A tryptophan, lying just ahead of a pair of closely spaced cysteines, is the most distinctive residue of the site considered here. Around it are hydrophobic side chains and a stretch rich in aspartate and glutamate. The target is a thioredoxin family protein from Alcaligenaceae, and the binder is an antibody Fv. Every structure described is computed, and every gain, loss or tie is an estimate rather than a measurement.

Target sequence: MLIQNPSHHASTIANKLHDPDVWLVACYCAQWCGTCKEYFDAFKELSHRFPKHLFVWVDIEDDPELLDDIDIENFPTLLIQIEGKNHFFGTMLPYISHLERILQSIRPTDPARPDGPAAFTRLIQQA

Starting design: VH: EVKLQESGPSLVKPSQTLSLTCSVTGDSIENFMGSWIRQFPGNRLEYMGFVDSLGYASYNPSLKSRISITRDTSKNQYYLDLNSVTTEDTAVYYCANAMGKYWGQGTTVTVSS VL: DIELTQSPATLSVTPGNSVSISCRASQSLEFFSRRATIFWYQQKSHESPRLLIKYESILASGIPSRFSGSGSGTDFTLSINSVETEDLAVYFCQQRHKSHVTFGGGTKLEIK

Numbering runs sequentially along each chain and follows no antibody scheme. Binder residues are labelled heavy or light, and all others belong to the target. At the outset, heavy M33, F50, A98 and M99 gather around target W32, and the heavy CDR2 loop holds target T35. Heavy K101 and light R34, R35 and K54 pair with the acidic stretch. Each mutant is built on, and compared with, the best design so far, called the working design.

The heavy L54I + heavy A98S + light T37D mutant is predicted to bind far less avidly than the starting design. Originally, heavy L54 rests against target T35 and P94, heavy A98 against W32, and light T37 against E61. The mutant cannot be placed reliably, so its contacts are unknown. An aspartate beside E61 may be repelled, and a hydroxyl may suit W32 less than a plain methyl, but no single mutation can be blamed. None is kept.

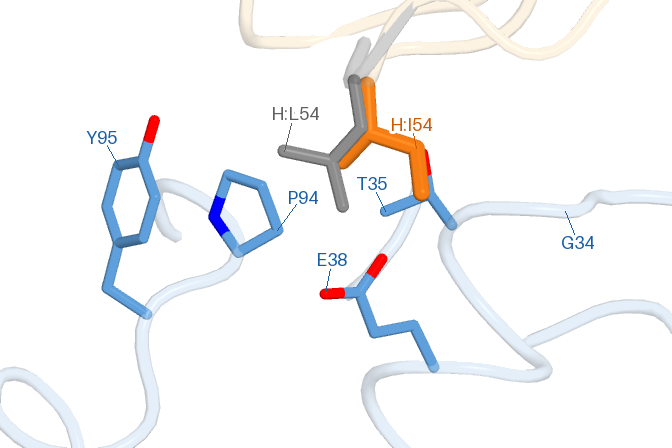
Heavy L54I, laid onto the earlier pose near target T35 and P94, with the old side chain gray, the new one orange and target residues blue. Each close-up shows one of several predicted models, with close polar atoms joined by dashes; the description keeps to bonds found in a majority of the models.

Swapping in heavy N31Y + light T37S is expected to make a stronger binder. In heavy CDR1, the asparagine touches target T91 and L93, while the larger tyrosine also reaches N74 and M92. In light CDR1, serine turns simple contact with target E61 into a hydrogen bond. Either gain might outweigh the loss of the salt bridge from light R34 to target E65. This mutant becomes the working design.

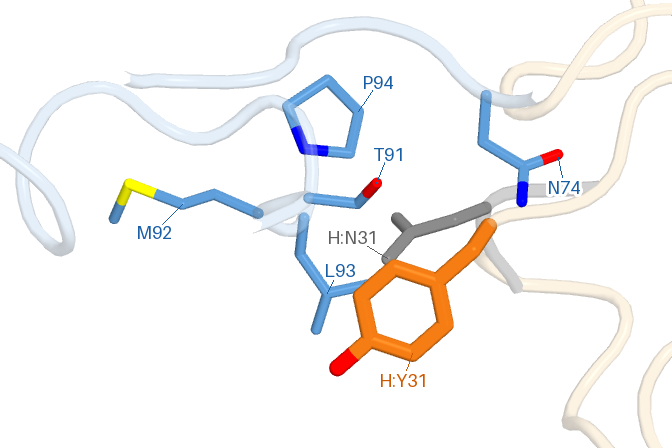
Heavy N31Y with target N74, T91, M92 and L93.

The heavy L54Y mutant, set against the working design, is computed to be a weaker binder. Tyrosine keeps the leucine's contacts with target T35 and P94 and adds E38, but neighbouring heavy S53 loses its hydrogen bond to T35. The bulkier ring may disturb a closely fitted loop, so that added contact brings no net benefit. Leucine stays.

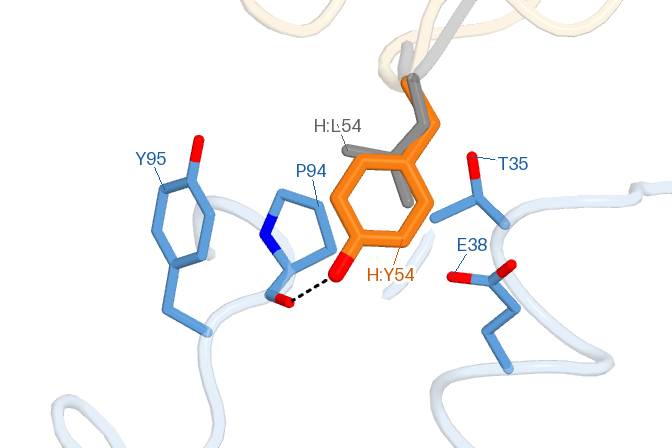
Heavy L54Y with target T35, E38, P94 and Y95.

The heavy D52N + heavy Y56F + light S33T mutant looks, in the prediction, like a large step backward, and it has no dependable pose. In the working design, heavy D52 hydrogen bonds to target T35 and the backbone of G34 and T35, heavy Y56 to E38, and light S33 to the backbone of D62. A carboxylate suits the exposed amides at the start of a helix, so asparagine may serve less well, and phenylalanine has no hydroxyl to offer E38. These possible costs cannot be separated, and all three mutations are dropped.

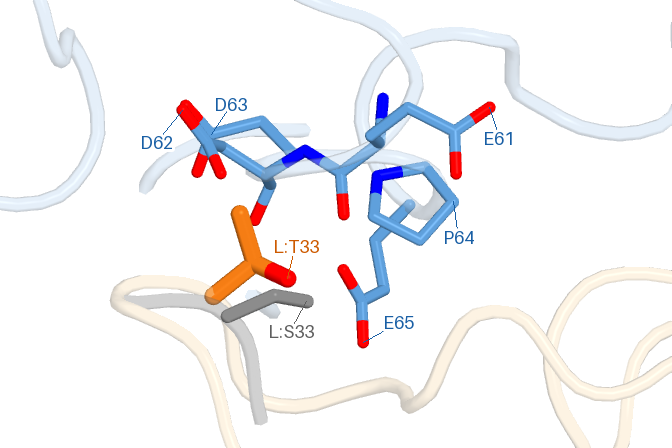
Light S33T, laid onto the earlier pose, with target E61 through E65.

Next, light F32T + light H100L versus the working design: the two are predicted to bind about the same. Light F32 lies against target H8, whereas the threonine only grazes D62. Light position 100 makes no lasting contact with either side chain, and heavy Y31 slips away from target M92. The lost contacts appear to matter little, and the working design is unchanged.

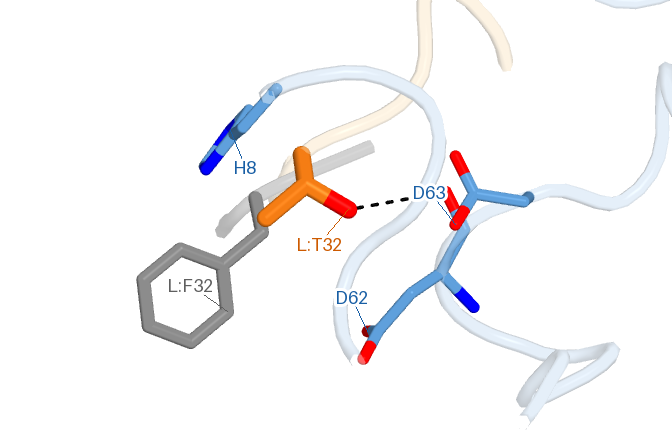
Light F32T with target H8, D62 and D63.

The light F31G mutant is expected to bind more avidly than the working design. Neither phenylalanine nor glycine makes steady contact with the target here. The gain appears in light CDR3, where R96 now lies against target W32 and forms a salt bridge with E61. Removing the ring, or freeing the backbone, may let the light loops settle differently, which illustrates how a residue can matter without touching the target. The glycine is carried forward.

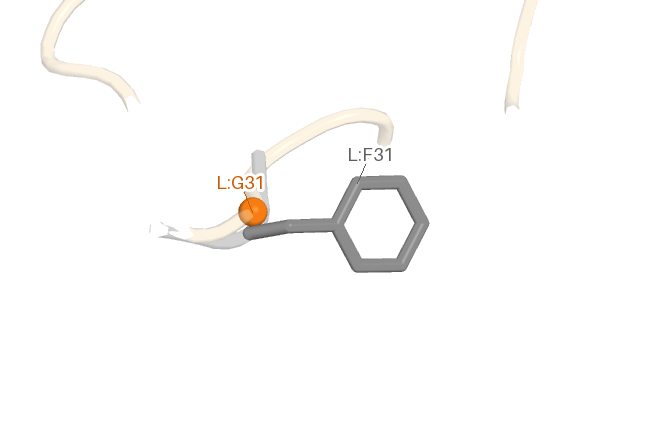
Light F31G, with no target residue near enough to be drawn.

Swapping in heavy Y56R is predicted to weaken binding. Arginine replaces the tyrosine's hydrogen bond to target E38 with a salt bridge and also bonds to the backbone of G34. However, heavy D52 loses its own bond to that backbone and its contact with C33, and heavy M33 parts from N74. These shifts may cost more than the charge pair and some new light CDR1 contacts repay. The mutation is not kept.

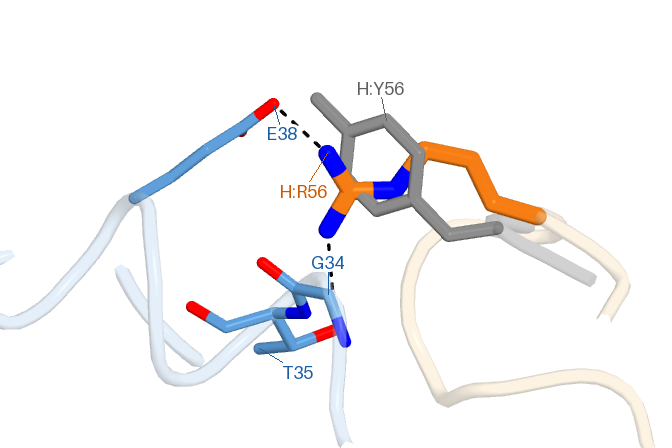
Heavy Y56R with target G34, T35 and E38.

The heavy M33S + heavy N97R mutant, set against the working design, is modelled as a far weaker binder, with no trustworthy placement. Beforehand, heavy M33 fits against target W32, N74 and F75, and heavy N97 hydrogen bonds to E73. Serine probably leaves a gap beside the aromatic rings, and arginine, although opposite in charge to E73, may be too long for the space. Either could explain the result, and both are discarded.

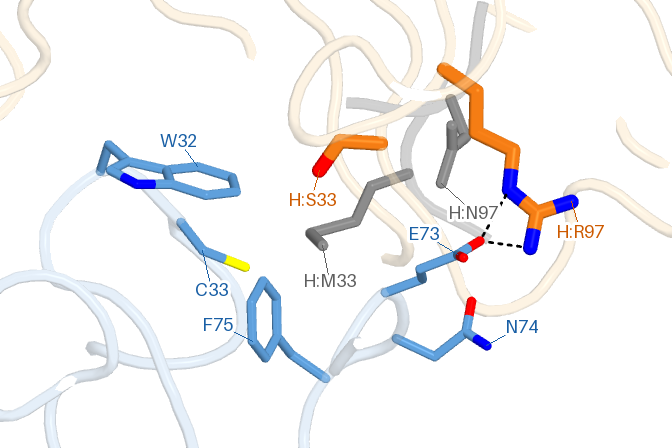
Heavy M33S + heavy N97R with target W32, E73, N74 and F75.

The light R35K + light Y55F mutant looks like a step backward in predicted binding. Lysine touches target P64 and E65 but lacks the arginine's salt bridge to E65. Phenylalanine keeps the ring's contacts with target I60, E61 and P64 but cannot hydrogen bond to E61. Light R96 also loses its hold on W32 and E61. Poorer pairing with the glutamates is a likely cause, and the working design stands.

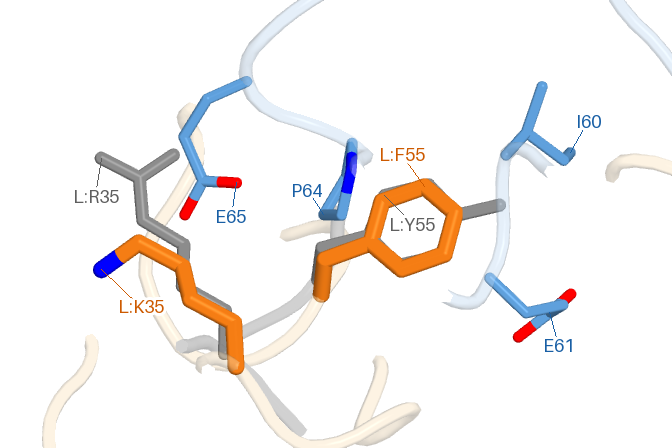
Light R35K + light Y55F with target I60, E61, P64 and E65.

Now heavy S53H + heavy M99W versus the working design: the mutant is computed to bind much more weakly. Heavy S53 ordinarily hydrogen bonds to target T35, while heavy M99 nestles among W32, I60 and E73. A rigid indole may not fit where a flexible methionine does, and histidine may crowd T35, but there is no reliable pose to test either idea. Neither mutation is retained.

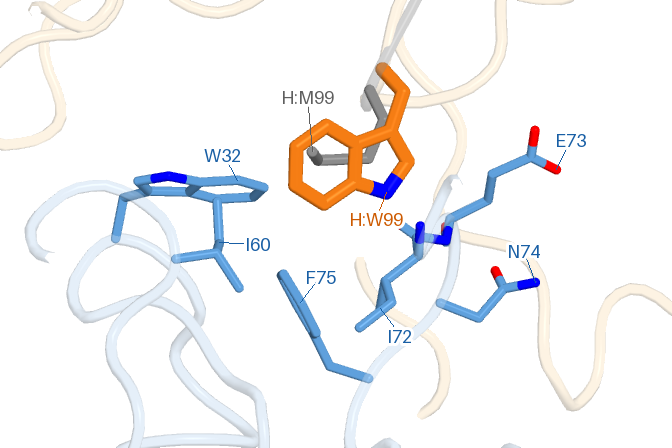
Heavy M99W with target W32, I60, E73 and F75.

The light R35Y + light R96A mutant is predicted to bind far less avidly than the working design. Tyrosine rests on target P64 and E65 without the former salt bridge. Alanine scarcely reaches E61, giving up the arginine's salt bridge there and its contact with W32. Light S37 and Y55 lose their hydrogen bonds to E61 as well. The acidic stretch seems to need positive partners, although each arginine's share is unresolved. Both arginines stay.

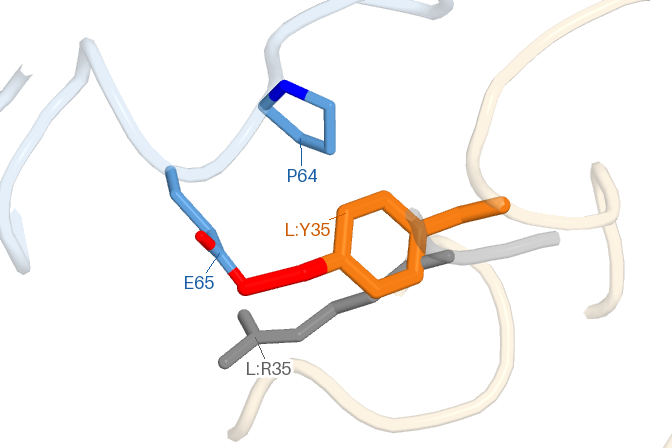
Light R35Y with target P64 and E65.

Swapping in heavy Y31R + light F32T + light V101L is expected to leave an about equally good binder. Where light F32 merely touches target D62, threonine hydrogen bonds to S7, D63 and the backbone of D62. Light L101 reaches W32, which valine does not. Heavy R31, however, trades the tyrosine's contacts with N74, T91 and L93 for a backbone hydrogen bond to N74. Gains and losses may cancel, and the working design remains as it is.

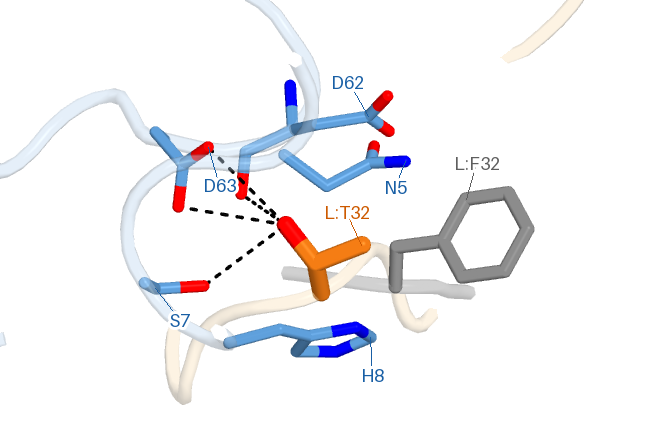
Light F32T with target S7, H8, D62 and D63.

The heavy Y56K + light F32T + light V101L mutant, set against the working design, is predicted to be a stronger binder. Light T32 again hydrogen bonds to target D62 and D63, and light L101 again meets W32. Lysine exchanges the tyrosine's contacts with G34, T35 and E38 for a salt bridge to E38, while heavy D52 loses its bonds to the target backbone. The advantage over the preceding mutant could come from keeping heavy Y31, adding the lysine, or both. Since heavy Y56R also pairs with E38 and loosens heavy D52, yet fares worse, neither feature alone explains the outcomes. All three mutations enter the working design.

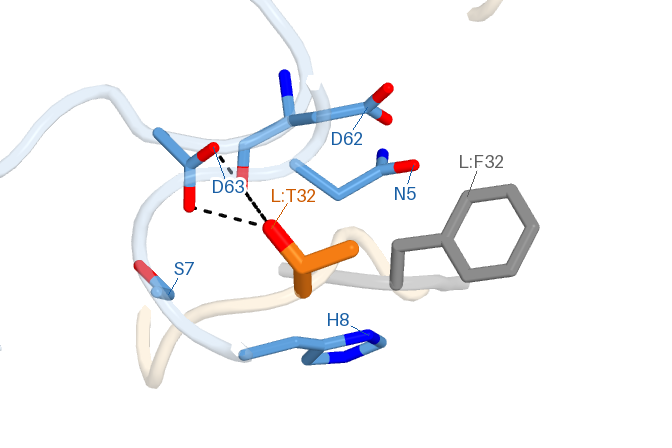
Light F32T with target N5, S7, H8, D62 and D63.

The light R35K mutant looks like a wash in the prediction. Lysine keeps the contact and backbone hydrogen bond with target E65 but loses the salt bridge, while light K54 gains one to D69, perhaps in compensation. This suggests that light Y55F is the costlier half of the earlier pair, although the surrounding sequence now differs. Arginine is retained.

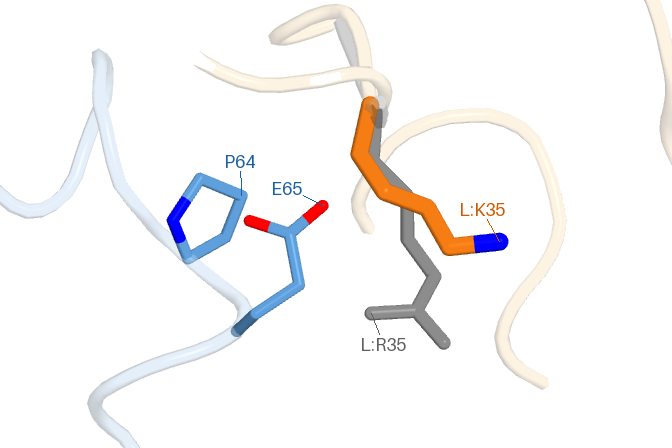
Light R35K with target P64 and E65.

The best design overall carries heavy N31Y + heavy Y56K + light F31G + light F32T + light T37S + light V101L. Its interface is modelled with confidence, and it is predicted to bind far better than the starting design.

Final design: VH: EVKLQESGPSLVKPSQTLSLTCSVTGDSIEYFMGSWIRQFPGNRLEYMGFVDSLGKASYNPSLKSRISITRDTSKNQYYLDLNSVTTEDTAVYYCANAMGKYWGQGTTVTVSS VL: DIELTQSPATLSVTPGNSVSISCRASQSLEGTSRRASIFWYQQKSHESPRLLIKYESILASGIPSRFSGSGSGTDFTLSINSVETEDLAVYFCQQRHKSHLTFGGGTKLEIK

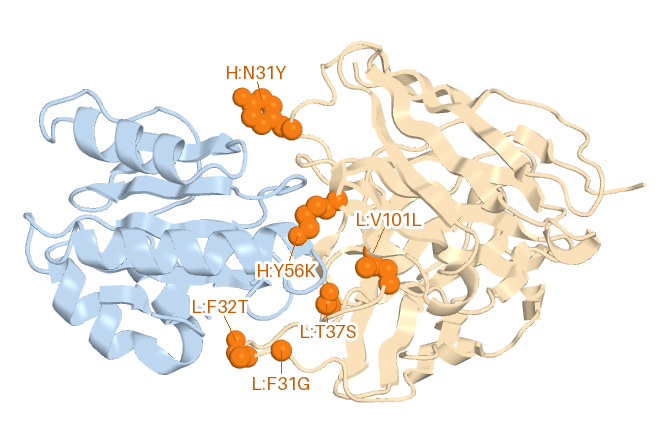
The whole final complex, with the target pale blue, the binder pale orange and the side chains that differ from the start as orange spheres.

Against this target, the predictions favor a hydrophobic enclosure for W32, built from heavy M33, F50, A98 and M99 and light L101. They favor an aromatic ring at heavy 31 over target T91 to L93, and aspartate at heavy 52 with leucine at heavy 54 beside T35. The acidic residues are best met by positive charges and hydrogen bond donors: light R96 and S37 at target E61, light T32 at D62 and D63, arginine or lysine at light 35 near E65, and heavy K101 and light K54 at D71. Glycine at light 31 appears to help indirectly, and lysine at heavy 56 suits target E38, at least alongside light T32 and L101.

The predictions disfavor tyrosine at heavy 54 and arginine at heavy 56. Less certainly, because the evidence comes from combined mutations, they argue against greatly resizing the methionines around W32, removing hydrogen bonding groups near T35, and either stripping E61 of its partners or placing an acid beside it.